Tuning a minibinder against immunity protein Imm1

The starting design is a 66-residue minibinder that sits mainly with its second helix against strands and loops of the target, immunity protein Imm1 from Intrasporangiaceae.

Target sequence, possibly one domain of the protein: MGETWSMLDDERTLDGTEAAALVSAHVDGGRLTTYFQSDRGRLLTVVSNGVRAMVVLMDGAGDAGEHAVSPGAAGSSDGYVLENGQVDTYEDSDTIPLADAVAAVRSIIDDGGPPSGASWSVDR

Starting binder: MRRRRKMTEEEAVRELAEAVAKEKGKVPASAYAPILLFIKEYLGEFDDDVTGEDLLEAFEEYLASR

This is the structural model for those sequences.
Amino acid sequence: MGETWSMLDDERTLDGTEAAALVSAHVDGGRLTTYFQSDRGRLLTVVSNGVRAMVVLMDGAGDAGEHAVSPGAAGSSDGYVLENGQVDTYEDSDTIPLADAVAAVRSIIDDGGPPSGASWSVDR
Amino acid sequence: MRRRRKMTEEEAVRELAEAVAKEKGKVPASAYAPILLFIKEYLGEFDDDVTGEDLLEAFEEYLASR
């Protein structure tokens, strides 16, 4: 039996297609954060600014985890709004385009990990 | 003496996030999902007069135990 995923505040199990669609729909509607958890205790966080996203994958609540990166990207972008109203600025190298984040969510949920060829930084 | 009403989950998340931000300068992107989980699971174990600092202390122990 494979790993199952849901949004943090909902018990309904999602497949990768549904989760990816939720991320896109939230951003389109002005909700820039989306959180998922798995039945194995993994956590997946997406914080977007509408064009890029910080994507964090953690093995559990106490794990520093890993985050998606864009090697070689220069500069920074702002507008990453967390649910407490905090507005972050991230280096573009520590984020990925939103379309790639949507694809990563799908891959993590359906396949257990990021797409082949994706770049991630281990923060643990 | 009038008893303080019990914090809602939404209020407790806000109080804990503020306490984390005071300690760390901001809430790290990685911290918010753990905050939500901690509050959902453990808020009911606190007295009605719990503070954000009480929540932060317990939250740090929760993280260390994971």

On helix 2, the binder's S30, Y32, A33, P34, L36 and L37 cover the target's L8, Y35, L43, M58, A61, E83 and N84. The binder's loop residue V27 makes a backbone hydrogen bond to target Q86, while its Y62 and L63, on helix 3, rest against the target loop carrying A61 and G62.

Every structure and outcome here comes from computer prediction, and none from an experiment. All mutations are in the binder, and each mutant is compared with the parent, the best design so far.

Does P to F at position 34 weaken predicted binding? Yes, greatly. The binder's proline fits against target L43, M58 and A61, and phenylalanine keeps these contacts while adding G60 and G62. Touching more is evidently not enough, and proline's compact, rigid ring may suit this spot better.

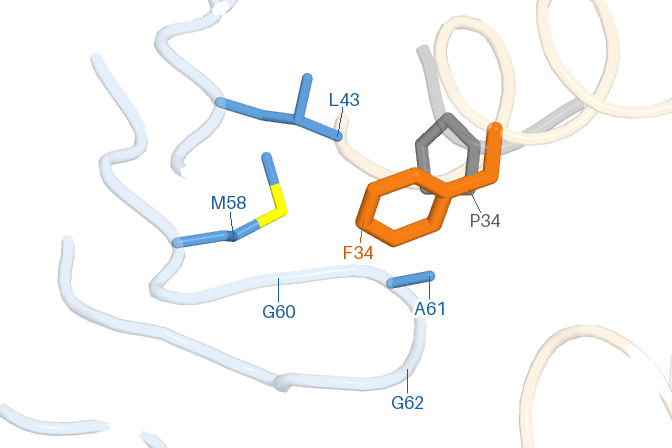
P to F at position 34 beside target L43, M58, G60, A61 and G62, with the old side chain gray, the new one orange and the target's residues blue. Each close-up shows one of several predicted models, with close polar atoms joined by dashes; a bond that most other predictions lack is treated as absent in the text.

Is S to A at position 30 predicted to gain affinity? No, it is about unchanged. Serine rests on target M58, while alanine only grazes V56 and M58. The hydroxyl seems dispensable, but the parent keeps its serine.

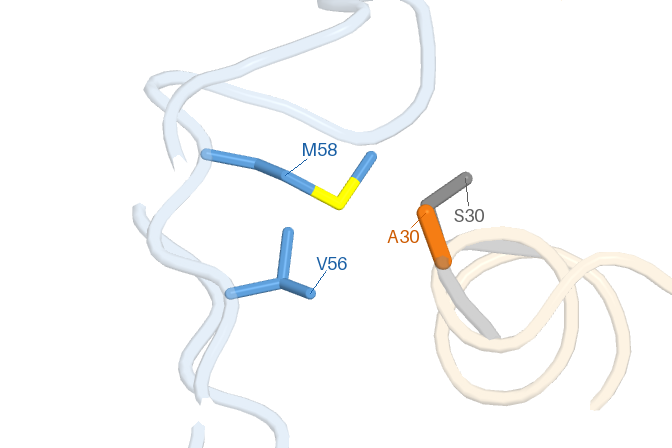
S to A at position 30, with target V56 and M58.

Which is expected to bind more tightly, the mutant with V to K at position 27 or the parent? The parent, by far. The backbone hydrogen bond to target Q86 disappears, and lysine merely brushes L82, Q86 and D88. A long, charged side chain probably unsettles this loop, and a new contact between binder S30 and target V56 does not compensate.

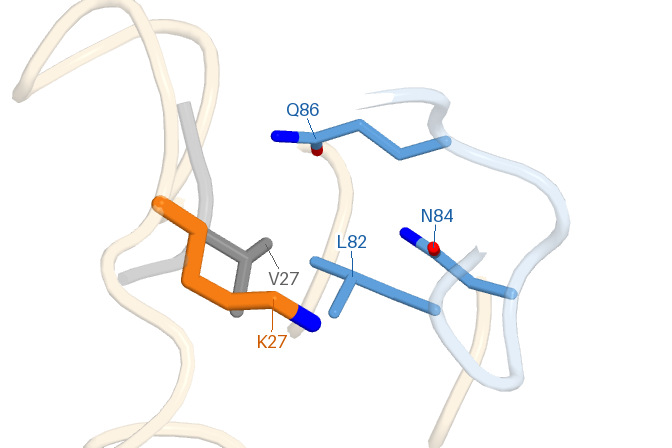
V to K at position 27, with target L82, N84 and Q86.

Is it worth combining Y to W at position 32, P to G at position 34, L to Y at position 36 and Y to K at position 62? Probably not, as binding is predicted to fall. Tryptophan adds target L82 to its neighbours, but glycine scarcely reaches L43 and A61, the new tyrosine keeps L8 without Y35, and lysine leaves A61. The loss cannot be assigned to any one mutation.

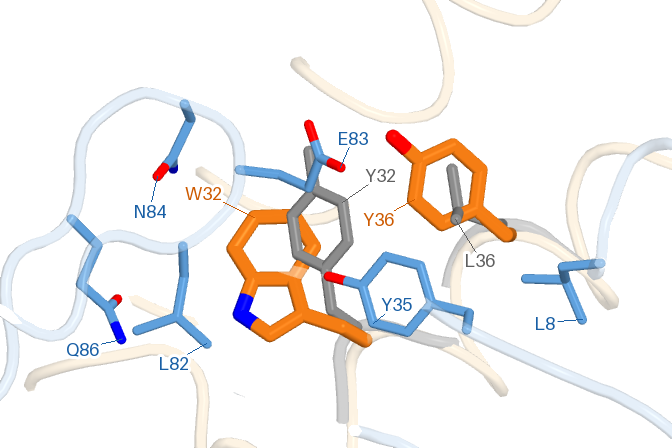
Y to W at position 32 and L to Y at position 36, with target L8, Y35, L82, E83, N84 and Q86.

What is the computed consequence of P to L at position 34? Much reduced binding. Leucine touches the same target residues as proline, L43, M58 and A61, so the contacts do not explain the drop. Every replacement so far has come with a loss, suggesting that proline's shape or its hold on the backbone matters.

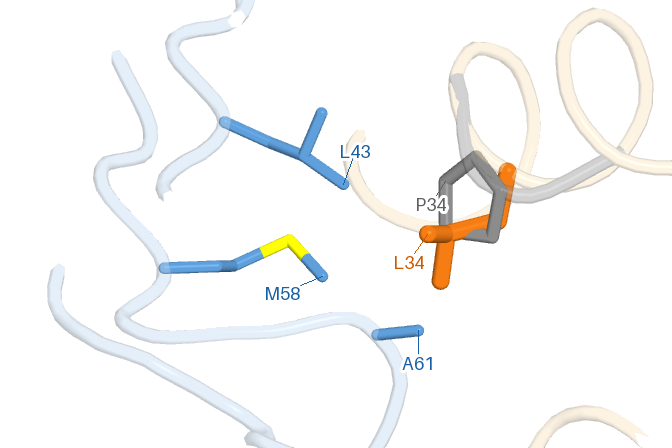
P to L at position 34, with target L43, M58 and A61.

Would Y to H at position 62 make a weaker binder in the model? Yes, it would. Tyrosine lies against target A61, whereas histidine finds no lasting contact. The smaller ring probably cannot span the gap.

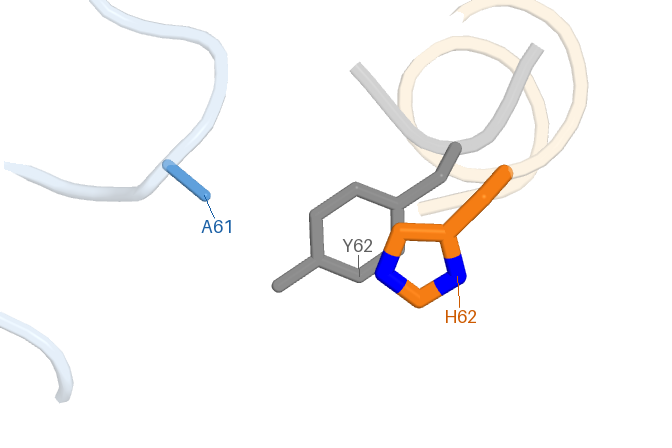
Y to H at position 62, with target A61.

Does R to M at position 66 raise predicted affinity? No, it stays about level. At the binder's tip, methionine settles onto target A61 and G62, which arginine only skims. Closer packing at this edge seems to count for little, and arginine stays.

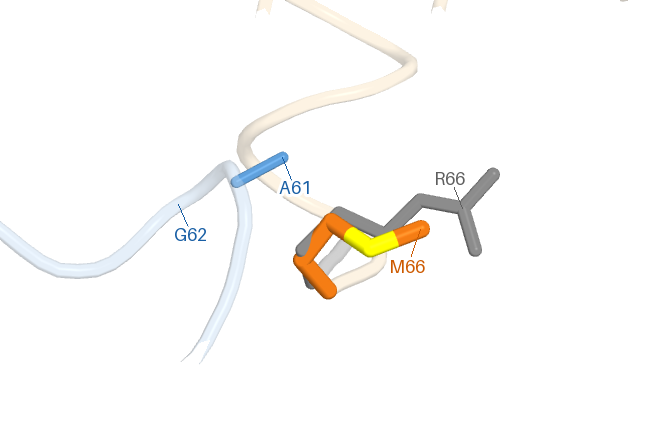
R to M at position 66, with target A61 and G62.

Between the parent and the mutant with S to L at position 30, which does the model favor? Neither, as they look equivalent. Leucine leans on target M58 just as serine does. The position appears tolerant of both size and polarity, and the parent is retained.

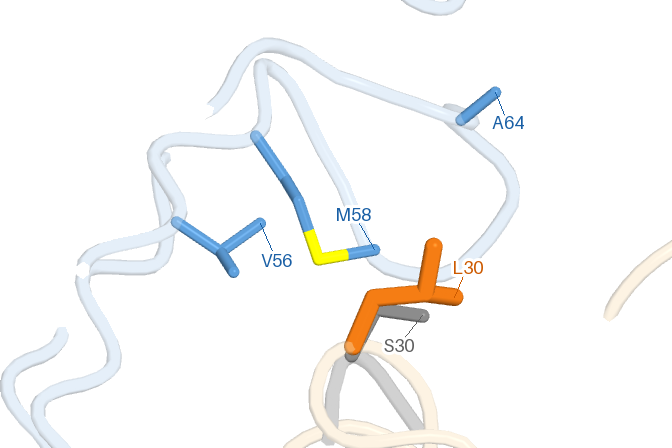
S to L at position 30, with target V56, M58 and A64.

Would L to I at position 63 be worthwhile? Not for binding, where no real change is expected. Both hydrophobic side chains cover target A61 and G62, so the branching seems unimportant. Leucine remains.

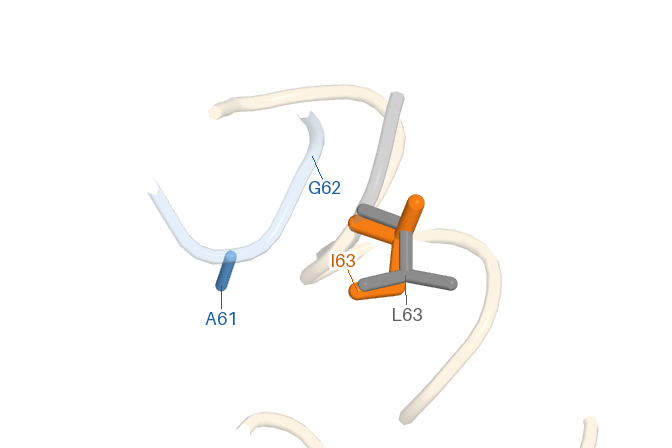
L to I at position 63, with target A61 and G62.

What follows from K to L at position 26, V to A at position 27, Y to F at position 32 and L to F at position 36 together? Predicted binding falls sharply. Leucine rests on target Q86 but gives up lysine's light touch on D88 and Y90, while alanine keeps the backbone bond to Q86. The binder's F32 adds target L82, and its F36 adds E83. These contacts offer no clear cause, and no single mutation can be blamed.

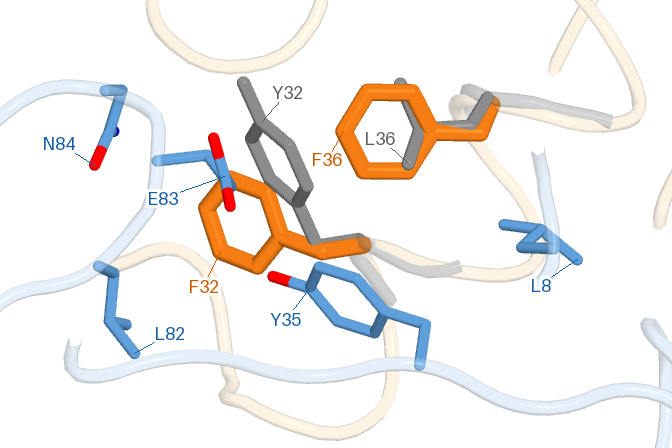
Y to F at position 32 and L to F at position 36, with target L8, Y35, L82, E83 and N84.

Might L to K at position 36 weaken the modelled binding? No, it strengthens it. Lysine keeps leucine's packing on target L8 and Y35 and adds a salt bridge to E83. Its hydrocarbon stem can stand in for leucine while its charged tip meets the acid, which likely explains the gain. This mutant becomes the parent.

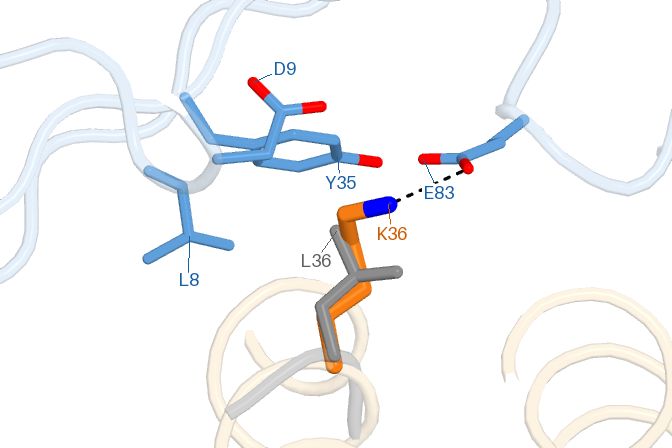
L to K at position 36, with target L8, D9, Y35 and E83.

Is V to A at position 27 an affinity gain in the prediction? No, it is a loss. In this parent, valine both packs on target L82 and bonds to Q86 through its backbone, and alanine keeps only the bond. Other contacts shift too: binder K26 gains a salt bridge to target D88, and binder A33 leaves target Y35. Valine's short, branched side chain probably helps seat the loop.

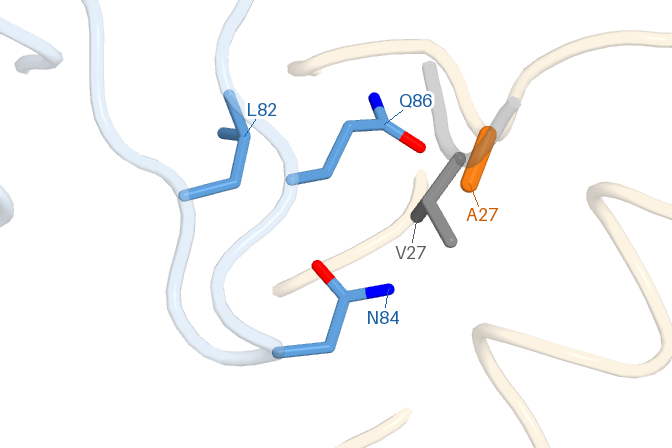
V to A at position 27, with target L82, N84 and Q86.

Which has the tighter computed binding, the mutant with K to F at position 26 or the parent? The parent does. Lysine lies loosely by target Q86, D88 and Y90, while phenylalanine brushes only Q86. Binder A33 also moves from target Y35 to L43. A positive charge near the acidic D88 may help even without close contact.

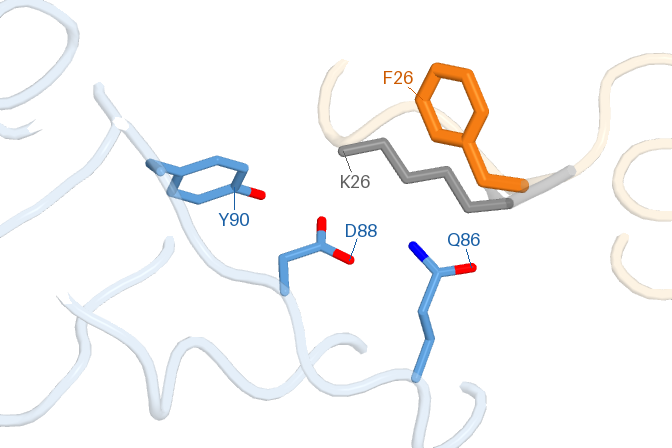
K to F at position 26, with target Q86, D88 and Y90.

How about Y to W at position 32 on its own? It is probably worth making, as a gain in binding is predicted. Tryptophan meets the same target residues, Y35, L82, E83 and N84, and gives up tyrosine's hydrogen bond to the N84 backbone. Binder A33 now reaches target L8, while binder K36 packs less on E83 but keeps its salt bridge. The broader ring plausibly fills the site better, and this mutant is the new parent.

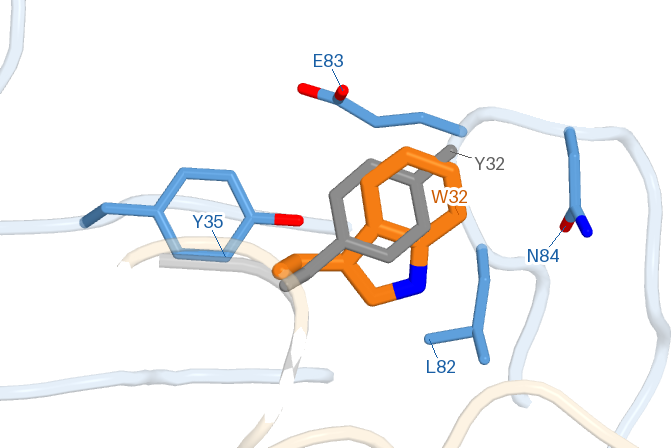
Y to W at position 32, with target Y35, L82, E83 and N84.

What is the combined effect of K to T at position 26, V to M at position 27, W to F at position 32 and K to N at position 36? Reduced binding, by the prediction. Threonine hydrogen bonds to target Q86, methionine preserves the backbone bond, and phenylalanine has tryptophan's neighbours with a smaller ring. Asparagine loses target Y35 and trades the E83 salt bridge for a hydrogen bond. Undoing the earlier gains at positions 32 and 36 may contribute, though the effects cannot be separated.

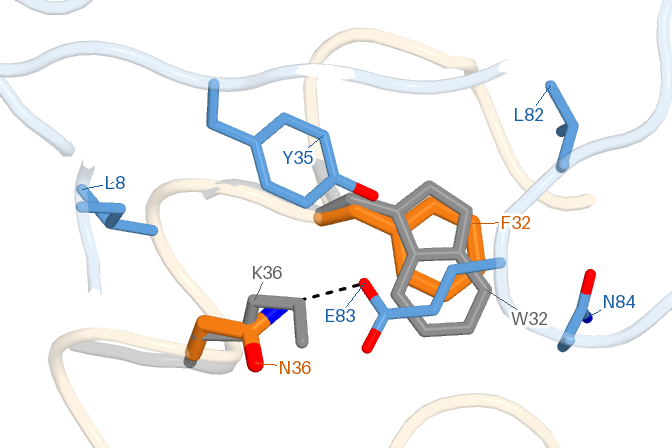
W to F at position 32 and K to N at position 36, with target L8, Y35, L82, E83 and N84.

Do R to Q at position 14, S to A at position 30, K to Y at position 36 and D to E at position 54 together lower predicted binding? No, they raise it. On helix 1, where arginine had no stable contact, glutamine hydrogen bonds to the backbone of target E83 and rests on N84. Tyrosine covers target L8, Y35 and E83, replacing the salt bridge with a hydrogen bond. Binder position 30 still only grazes the target, and position 54 stays clear of it. The new contacts around E83 are a plausible cause, but neither mutation that makes them is tested alone. All four pass into the parent.

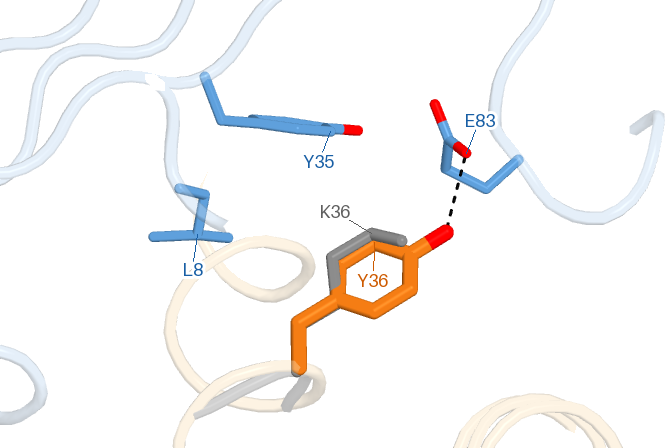
K to Y at position 36, with target L8, Y35 and E83.

Does Y to V at position 62 improve computed affinity? No, it reduces it. Valine loses target A61, and the binder's neighbouring L63 lets go of target G62. Like histidine and lysine here, valine fails to keep tyrosine's contact, suggesting a need for a large ring.

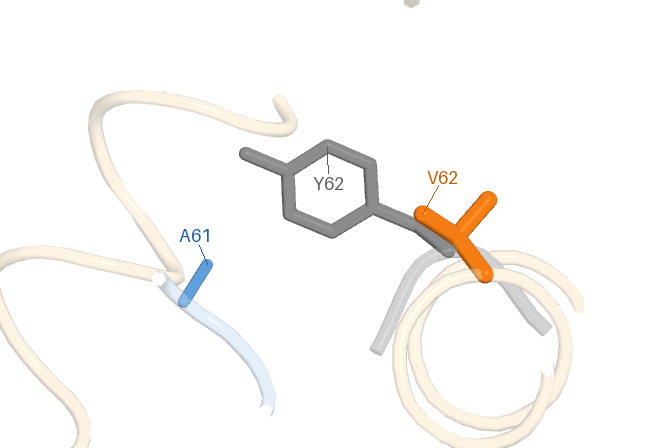
Y to V at position 62, with target A61.

Which should bind better in the model, the mutant with L to Q at position 37 or the parent? Neither stands out. Glutamine keeps leucine's packing on target L8 and L43 and hydrogen bonds to the target's own Q37. The cost of burying a polar group may cancel that bond, and leucine stays.

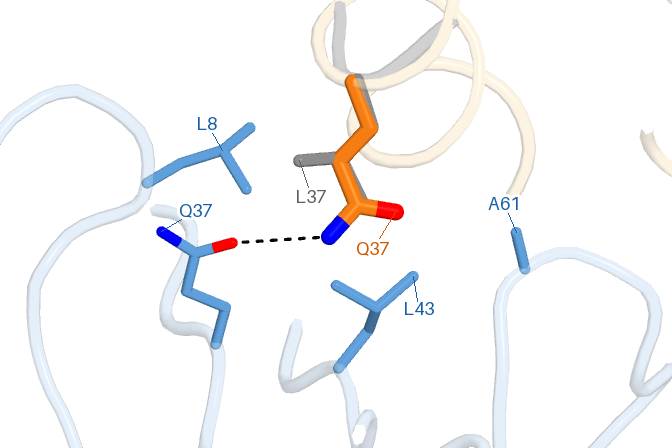
L to Q at position 37, with target L8, Q37, L43 and A61.

The best design overall therefore carries R to Q at position 14, S to A at position 30, Y to W at position 32, L to Y at position 36 and D to E at position 54. Its interface is modelled with confidence, and it is predicted to bind far better than the start.

Final binder: MRRRRKMTEEEAVQELAEAVAKEKGKVPAAAWAPIYLFIKEYLGEFDDDVTGEELLEAFEEYLASR

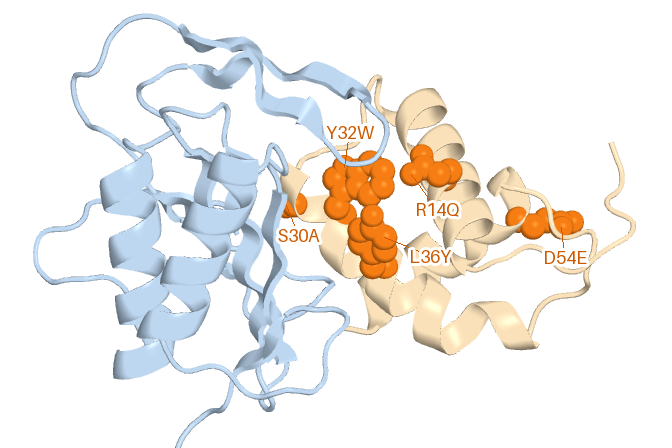
The whole final complex, with the target pale blue, the binder pale orange and side chains that differ from the start as orange spheres.

The predictions favor a binder anchored by helix 2. They favor tryptophan at position 32 against target Y35, L82, E83 and N84, and proline at 34 against target L43 and A61. Position 36 does best with a side chain that covers target L8 and Y35 and offers E83 a polar tip, as lysine and tyrosine do. Around this core, they favor valine at 27 with its backbone bond to target Q86, lysine at 26 near target D88, and tyrosine at 62 on target A61. Glutamine at 14 may add support, while positions 30, 37, 63 and 66 tolerate the changes tried. The mutations to avoid are bulky residues at 34, lysine or alanine at 27, phenylalanine at 26 and smaller side chains at 62.